The binder covers a mostly helical face of a Vibrio protein from the carboxymuconolactone decarboxylase family, where charged and polar side chains surround a few hydrophobic ones and a short loop lies at one edge. Every structure and binding effect described here is a computational prediction, not a measurement.

The target sequence: MSWKERELATIAALANMNGVNSQLQAHYLIAMKNGVTPTQLKNFIDVMREECGEHIALNAADVLNTVLN

The starting antibody Fv, numbered sequentially along each chain: VH: QVQLLESGGKLVKPGGSLRLSCAASGFTLSNSVIIWIRQAPGKGLEWISYIDGQIDLIIYADSLMGRFTISRDNAKNSLYLQMNSLRTEDTAVYYCARAELVIFGNNFVYRPIAHWGQGTLVTVSS VL: DIVMTQSPLSLPVTPGEPASISCRSSQSLVFQGGNNRFEWYLQKPGQSPQLLIYLASNRFSGVPDRFSGSGSGTDFTLKISRVEAEDAGVYYCMQLFERPFTFGGGTKVEIK

A model of the two together, with the target as the first chain:
Amino acid sequence: MSWKERELATIAALANMNGVNSQLQAHYLIAMKNGVTPTQLKNFIDVMREECGEHIALNAADVLNTVLN
Amino acid sequence: QVQLLESGGKLVKPGGSLRLSCAASGFTLSNSVIIWIRQAPGKGLEWISYIDGQIDLIIYADSLMGRFTISRDNAKNSLYLQMNSLRTEDTAVYYCARAELVIFGNNFVYRPIAHWGQGTLVTVSS
Amino acid sequence: DIVMTQSPLSLPVTPGEPASISCRSSQSLVFQGGNNRFEWYLQKPGQSPQLLIYLASNRFSGVPDRFSGSGSGTDFTLKISRVEAEDAGVYYCMQLFERPFTFGGGTKVEIK
């Protein structure tokens, strides 16, 4: 499993948990520092929408928005 | 001051097309979440689409069956709703609204639909 | 689809009296930290809707403190402690939990 795949798996796990948005923010930043693009993260959020539900995807998107700016 | 202004509503025949505009002032549309909502005369509210401009994410109500499409003109700070194959049941006042990002002390985030435009009336009739 | 059921449909109120509006969702709206992806709006005659309450219980900026929201899961209540003339209109609840995002049918508050 590549480092990118491990980071995305961690992001998916955190996005499905309650009360871990600080950790989710940190792992978004780690992923981007290590070469995952914002576009790749958006596409991953779309996968989470289809697999996990709208409220999970909306939270994941809102947390991503906090670190993109 | 945050403001949204819808325009372009008019009378069209069934099967026709119409483009509505949502012009934003007091904030940058491309960094915002916008929601389209409609209200048939004398009826309740119906969600149409959810647009996160910061990550280029657009969600449509499945009931629209691909007939409506969102586009954006960042230079004009404007969002467009292209409506095709219009039906009489599409007759409504169309609103655009901004969902403001709120961050709480434990990094909990939420987007209340805080600012609504005035609406623009679309009438679909023979 | 999540069905949002409001009651009553119509609520005549004497100025200065309390009012209570109920909204029930067909499934739980609970999200992170016990929060609910649920909002209340007021649409005054001839106007667009305006946000009153978000996350079931948080008053939006500028909303008078006579408005309060409560409830969790599937049962939500909006209370007005002392109704004023400008409170007349149609009140809507809304869920932002799952698509399609849906509204209640509305509660018309009329001043007697």

Would glycine in place of heavy-chain Leu57 tighten or loosen the grip on the target?

Prediction: Loosen it greatly. Leu57, in CDR-H2, rests against target Arg49, and with glycine the model finds no reliable placement for the antibody. Having no side chain, glycine may leave this loop too flexible.

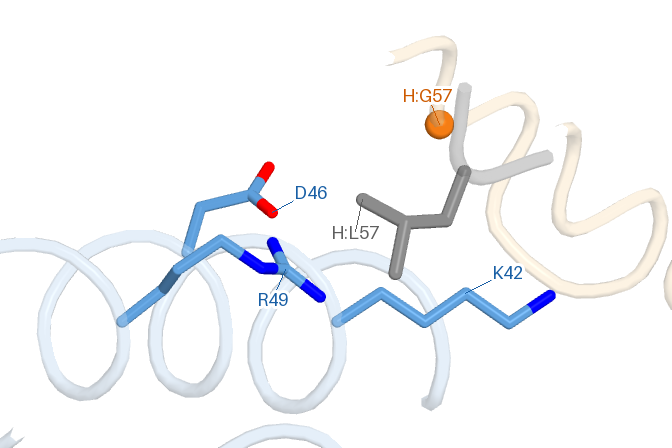
Glycine in place of heavy-chain Leu57 near target Lys42, Asp46 and Arg49, with the old side chain gray, the new residue orange and the target's residues blue. Dashes in these pictures mark polar contacts in a single prediction; the text goes by what most predictions agree on, which may be fewer bonds.

What do valine in place of heavy-chain Asn31 and glutamate in place of light-chain Leu96 do to the interaction?

Prediction: They weaken it sharply, and the binding position becomes uncertain. Asn31 has no lasting target contact, and Leu96 only grazes target Leu58. A charge beside that hydrophobic residue could be costly, though either swap may be responsible.

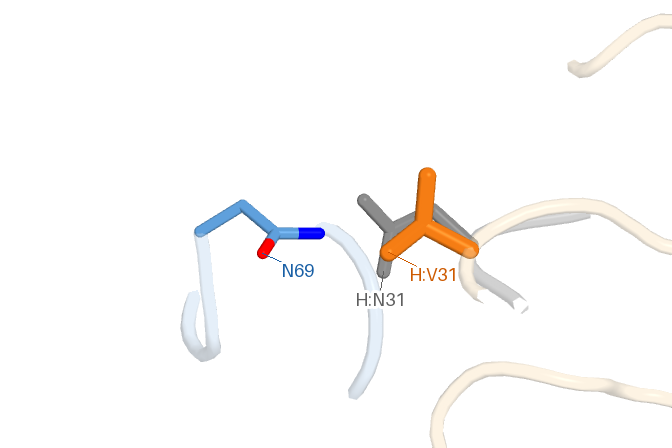
Valine in place of heavy-chain Asn31 near target Asn69, overlaid on the earlier pose.

With phenylalanine in place of heavy-chain Ile55 and leucine in place of light-chain Phe97, how does the candidate compare with the best design so far?

Prediction: It binds far worse, with no dependable docking. Ile55 sits against target Ala61 and Leu64, while Phe97 lies against target His55 and shares a backbone hydrogen bond with it. Both replacements are hydrophobic, so shape may be what matters.

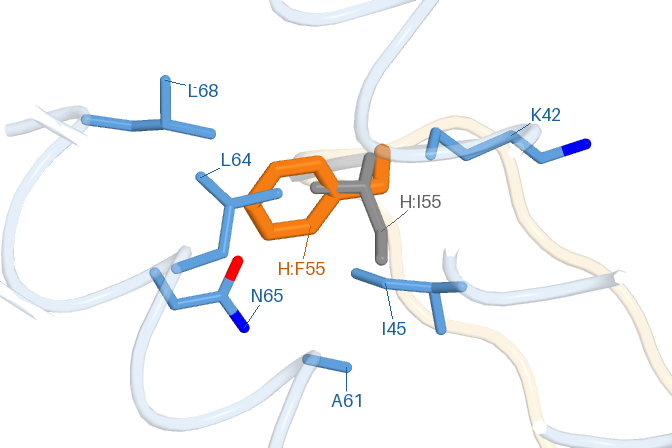
Phenylalanine in place of heavy-chain Ile55 near target Ala61 and Leu64, overlaid on the earlier pose.

Is it favourable for binding to put histidine in place of both heavy-chain Asn107 and light-chain Phe101?

Prediction: No, strongly unfavourable. Asn107 in CDR-H3 hydrogen-bonds to target Asn21, Ser22 and Gln25, and Phe101 in CDR-L3 covers target Glu54 and Leu58. The candidate has no trustworthy placement, perhaps because a more polar ring suits that leucine poorly.

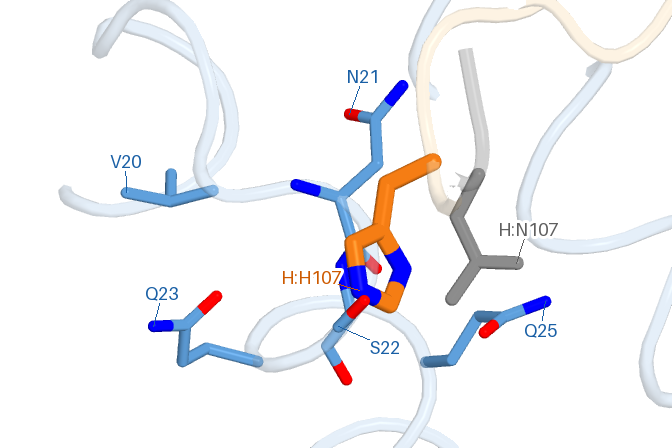
Histidine in place of heavy-chain Asn107 near target Asn21, Ser22 and Gln25, overlaid on the earlier pose.

In the model, do asparagine in place of heavy-chain Ile59 and serine in place of light-chain Phe31 tighten or loosen the complex?

Prediction: They loosen it. Ile59 leans on target Arg49 and Phe31 on target His55. Both swaps trade a hydrophobic surface for a small polar group, which may explain why the antibody no longer settles convincingly.

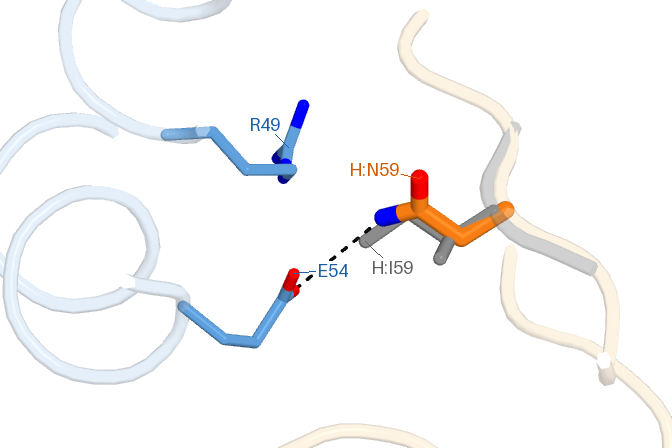
Asparagine in place of heavy-chain Ile59 near target Arg49 and Glu54.

Are leucine in place of heavy-chain Tyr50 and alanine in place of light-chain Phe101 harmful or helpful to the complex?

Prediction: Very harmful, leaving the arrangement unresolved. Both original rings touch target Leu58, one from each chain. Shrinking them together probably leaves this hydrophobic side chain poorly covered.

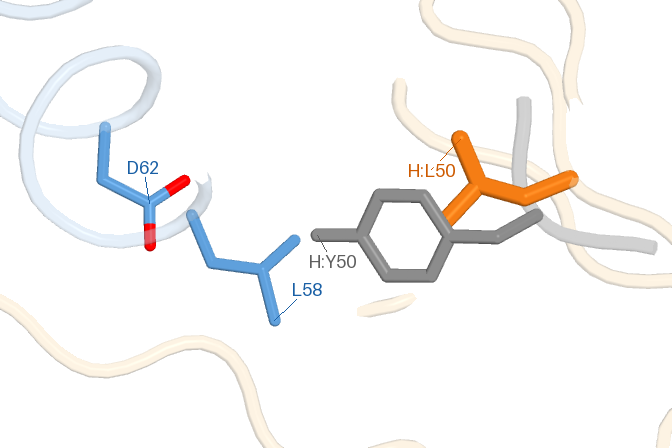
Leucine in place of heavy-chain Tyr50 near target Leu58 and Asp62, overlaid on the earlier pose.

Would tryptophan in place of heavy-chain Tyr50 and histidine in place of heavy-chain Ile55 tighten or loosen the grip?

Prediction: Loosen it greatly, with no clear binding position. Tryptophan may crowd target Leu58 where tyrosine fits, and histidine brings polarity to where isoleucine meets target Ala61 and Leu64. The two effects cannot be separated.

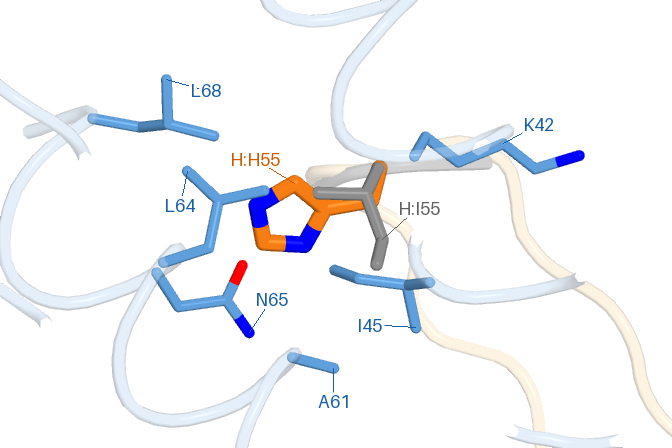
Histidine in place of heavy-chain Ile55 near target Ala61 and Leu64, overlaid on the earlier pose.

What do isoleucine in place of heavy-chain Leu29 and glutamine in place of light-chain Gly33 do to the interaction?

Prediction: They tighten it greatly, and both are carried forward. Heavy-chain position 29 has no steady target contact before or after. Unlike the glycine, Gln33 in CDR-L1 reaches the target's loop, making a backbone hydrogen bond to Asn18 and resting on Gly19.

Light-chain Gln32 also gains a hydrogen bond to the target Gly19 backbone and contact with target Asn59, while heavy-chain Asn107 settles against target Asn21. A better hold on this loop is a plausible cause, though neither swap is tested alone.

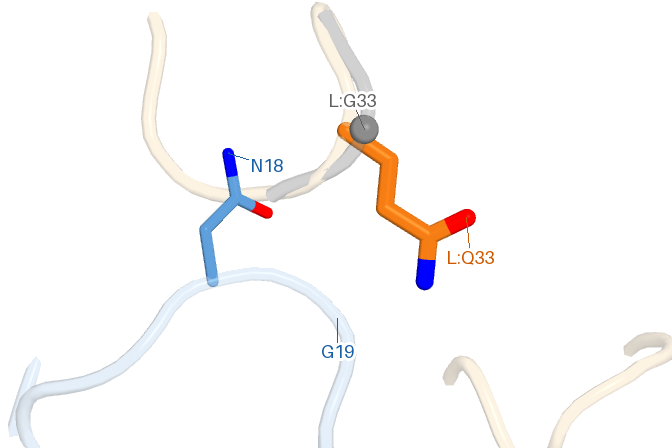
Glutamine in place of light-chain Gly33 near target Asn18 and Gly19.

With histidine in place of light-chain Phe97, how does the candidate compare with the best design so far?

Prediction: It binds far worse. Histidine keeps both the backbone hydrogen bond and the packing with target His55, so the local contacts do not explain the drop. Light-chain Arg37 gains contact with that residue, but light-chain Gln32 loses target Gly19 and Asn59, suggesting a shift in CDR-L1.

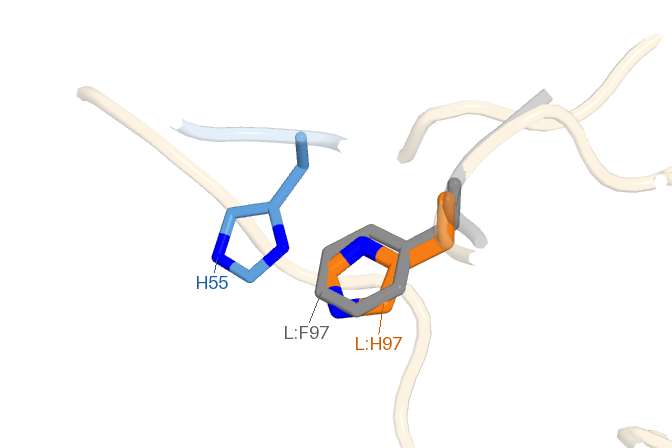
Histidine in place of light-chain Phe97 beside target His55.

Is tyrosine in place of both heavy-chain Ile55 and heavy-chain Leu57 favourable for binding?

Prediction: No, unfavourable. Tyr55 keeps target Lys42 and Ala61 but loses Leu64. Tyr57 adds a hydrogen bond to target Arg49 but gives up Lys42, and heavy-chain Ile59 loses its contact with that arginine. Two large rings may be too bulky for this part of CDR-H2.

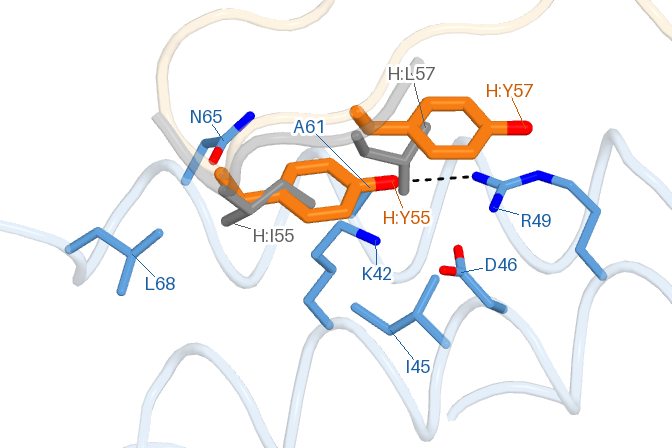
Tyrosines in place of heavy-chain Ile55 and Leu57 near target Lys42, Arg49 and Ala61.

In the model, does tyrosine in place of light-chain Gln33 tighten or loosen the complex?

Prediction: It tightens the complex, and the tyrosine is kept. It preserves the backbone hydrogen bond to target Asn18 and the contact with Gly19, and adds a hydrogen bond to that glycine's backbone. A flat ring probably suits the exposed backbone there. The gain comes even though heavy-chain Leu57 leaves target Arg49 and light-chain Phe31 leaves target His55.

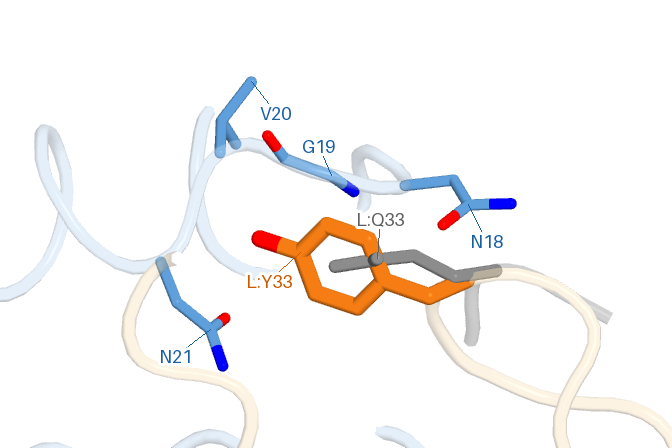
Tyrosine in place of light-chain Gln33 near target Asn18, Gly19 and Asn21.

Are phenylalanine in place of heavy-chain Ile55 and tryptophan in place of light-chain Tyr33 harmful or helpful?

Prediction: Very harmful, and the model cannot place the antibody with confidence. Larger side chains may disturb either Ile55's fit against target Ala61 and Leu64 or Tyr33's hydrogen bonds to target Asn18 and Gly19.

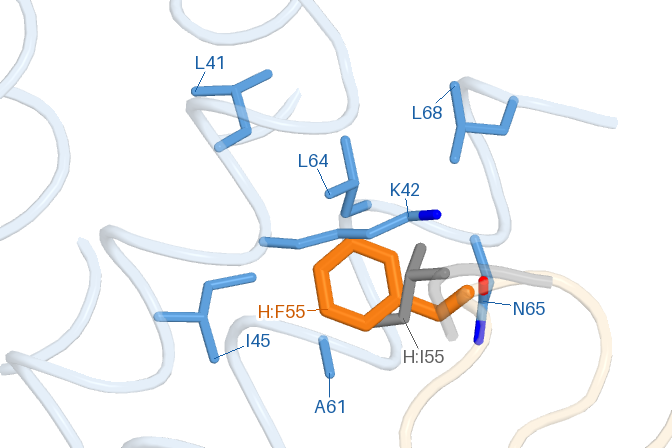
Phenylalanine in place of heavy-chain Ile55 near target Lys42, Ala61 and Leu64.

Would asparagine in place of light-chain Tyr33 and alanine in place of light-chain Glu98 tighten or loosen the grip?

Prediction: Loosen it greatly. Of the tyrosine's contacts, Asn33 retains only the hydrogen bond to the target Gly19 backbone. Glu98 touches target Gly53 and Glu54 and hydrogen-bonds to His55 and the Glu54 backbone, whereas alanine merely brushes Glu54. Heavy-chain Gln54 also loses its hydrogen bond to target Asn65. Both replacements seem too short.

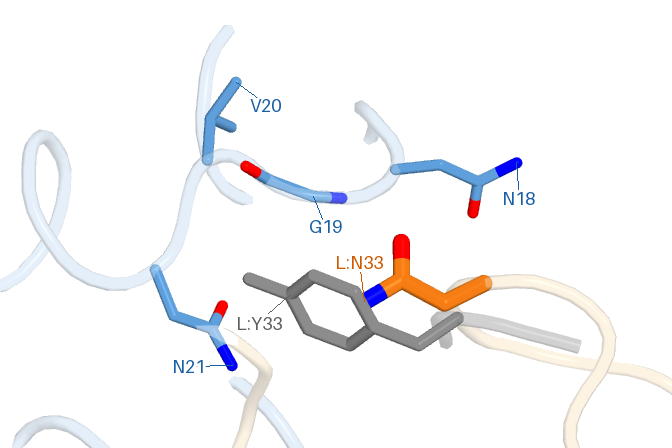
Asparagine in place of light-chain Tyr33 near target Asn18 and Gly19.

What does tyrosine in place of heavy-chain Ile59 do to the interaction?

Prediction: It weakens it sharply. Tyrosine still meets target Arg49, but light-chain Arg99 loses its salt bridge to target Glu50, light-chain Glu98 leaves target Gly53, and heavy-chain Gln54 loses its hydrogen bond to target Asn65. The larger ring may push both chains out of position.

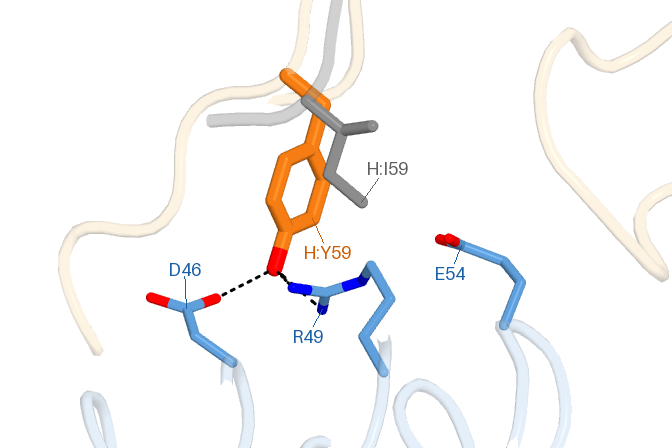
Tyrosine in place of heavy-chain Ile59 near target Asp46, Arg49 and Glu54.

With serine in place of light-chain Tyr33 and asparagine in place of light-chain Arg99, how does the candidate compare with the best design so far?

Prediction: It binds far worse. Serine hardly reaches target Asn18 and Gly19. Asn99 still touches target Glu54, but the arginine's salt bridges to target Glu50 and Glu54 are gone, along with its contact with target Arg49. Lost charge pairing and a weaker hold on the loop could both contribute.

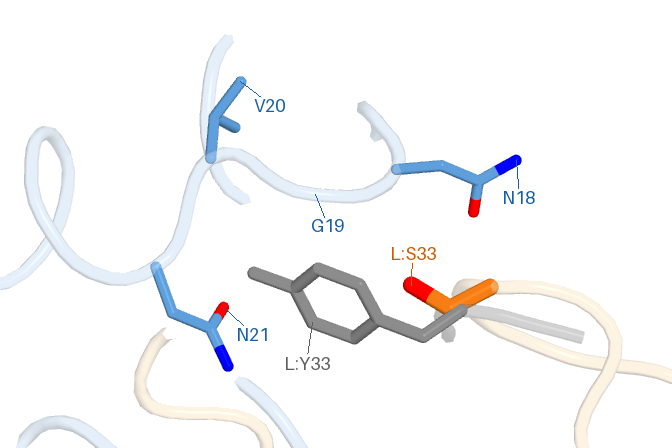
Serine in place of light-chain Tyr33 near target Asn18 and Gly19.

Are threonine in place of heavy-chain Leu57 and leucine in place of heavy-chain Phe108 favourable for binding?

Prediction: Yes, favourable, and both are carried forward. Leu57 rests on target Lys42, whereas threonine only skims Lys42, Asp46 and Arg49. Position 108 grazes target Asn21 either way. Heavy-chain Ile55 trades target Ala61 and Leu64 for Lys42. These contacts do not explain the gain, although a small polar side chain may suit the charged surroundings of position 57 while restraining the loop more than glycine does.

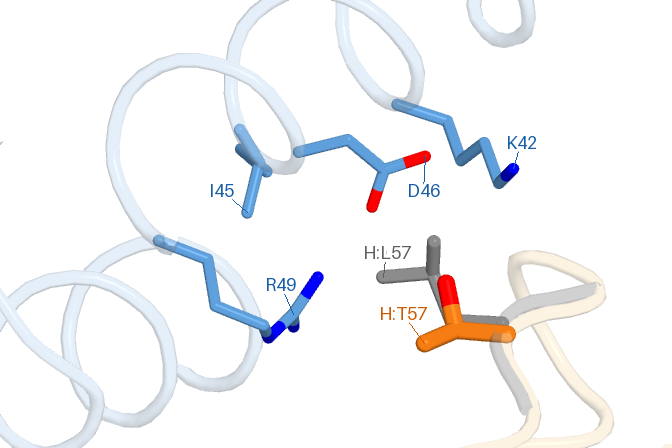
Threonine in place of heavy-chain Leu57 near target Lys42, Asp46 and Arg49.

In the model, do glycine in place of heavy-chain Asn107 and glutamine in place of light-chain Tyr33 tighten or loosen the complex?

Prediction: Neither, so the best design so far stands. Gly107 keeps the backbone hydrogen bond to target Asn21, which needs no side chain. Gln33 keeps target Asn18 and Gly19 but lacks the contacts tyrosine now makes with Asn21. The swaps could be offsetting each other.

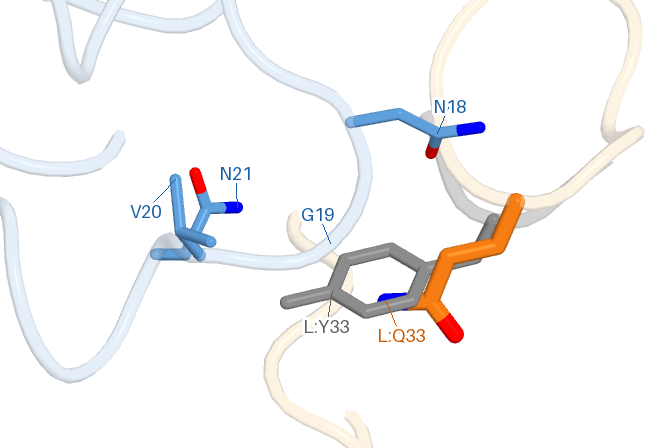
Glutamine in place of light-chain Tyr33 near target Asn18, Gly19 and Asn21.

The best design overall carries heavy-chain Ile29, Thr57 and Leu108 with light-chain Tyr33. It is predicted to bind far better than the starting antibody, with a confidently modelled interface.

The final sequence: VH: QVQLLESGGKLVKPGGSLRLSCAASGFTISNSVIIWIRQAPGKGLEWISYIDGQIDTIIYADSLMGRFTISRDNAKNSLYLQMNSLRTEDTAVYYCARAELVIFGNNLVYRPIAHWGQGTLVTVSS VL: DIVMTQSPLSLPVTPGEPASISCRSSQSLVFQYGNNRFEWYLQKPGQSPQLLIYLASNRFSGVPDRFSGSGSGTDFTLKISRVEAEDAGVYYCMQLFERPFTFGGGTKVEIK

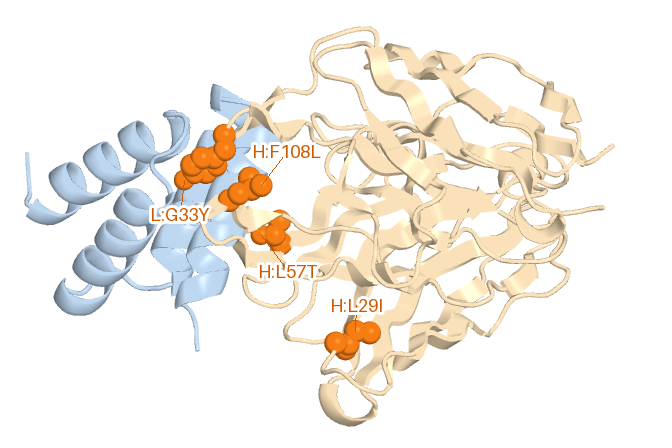
The final complex, with the target pale blue, the binder pale orange and the side chains that differ from the start as orange spheres.

For this target, the predictions favor a side chain at light-chain position 33 that reaches the target's Asn18 to Asn21 loop, with tyrosine preferred to glutamine in the one direct comparison. They favor keeping aromatic heavy-chain Tyr50 and light-chain Phe101 over target Leu58, and light-chain Phe97 against target His55. Light-chain Glu98 supplies hydrogen bonds nearby, and light-chain Arg99 pairs with target Glu50 and Glu54. Heavy-chain Arg111 pairs with target Asp62 throughout the successive best designs, though it is never varied.

In CDR-H2, the predictions favor compact, branched side chains: isoleucine at 55 and 59, and leucine or threonine at 57. The clearest things to avoid, each tested alone, are glycine at heavy-chain 57, tyrosine at heavy-chain 59 and histidine at light-chain 97. Rings at heavy-chain 55 and short side chains at light-chain 33, 98 or 99 also look unfavourable, though that evidence comes only from paired swaps.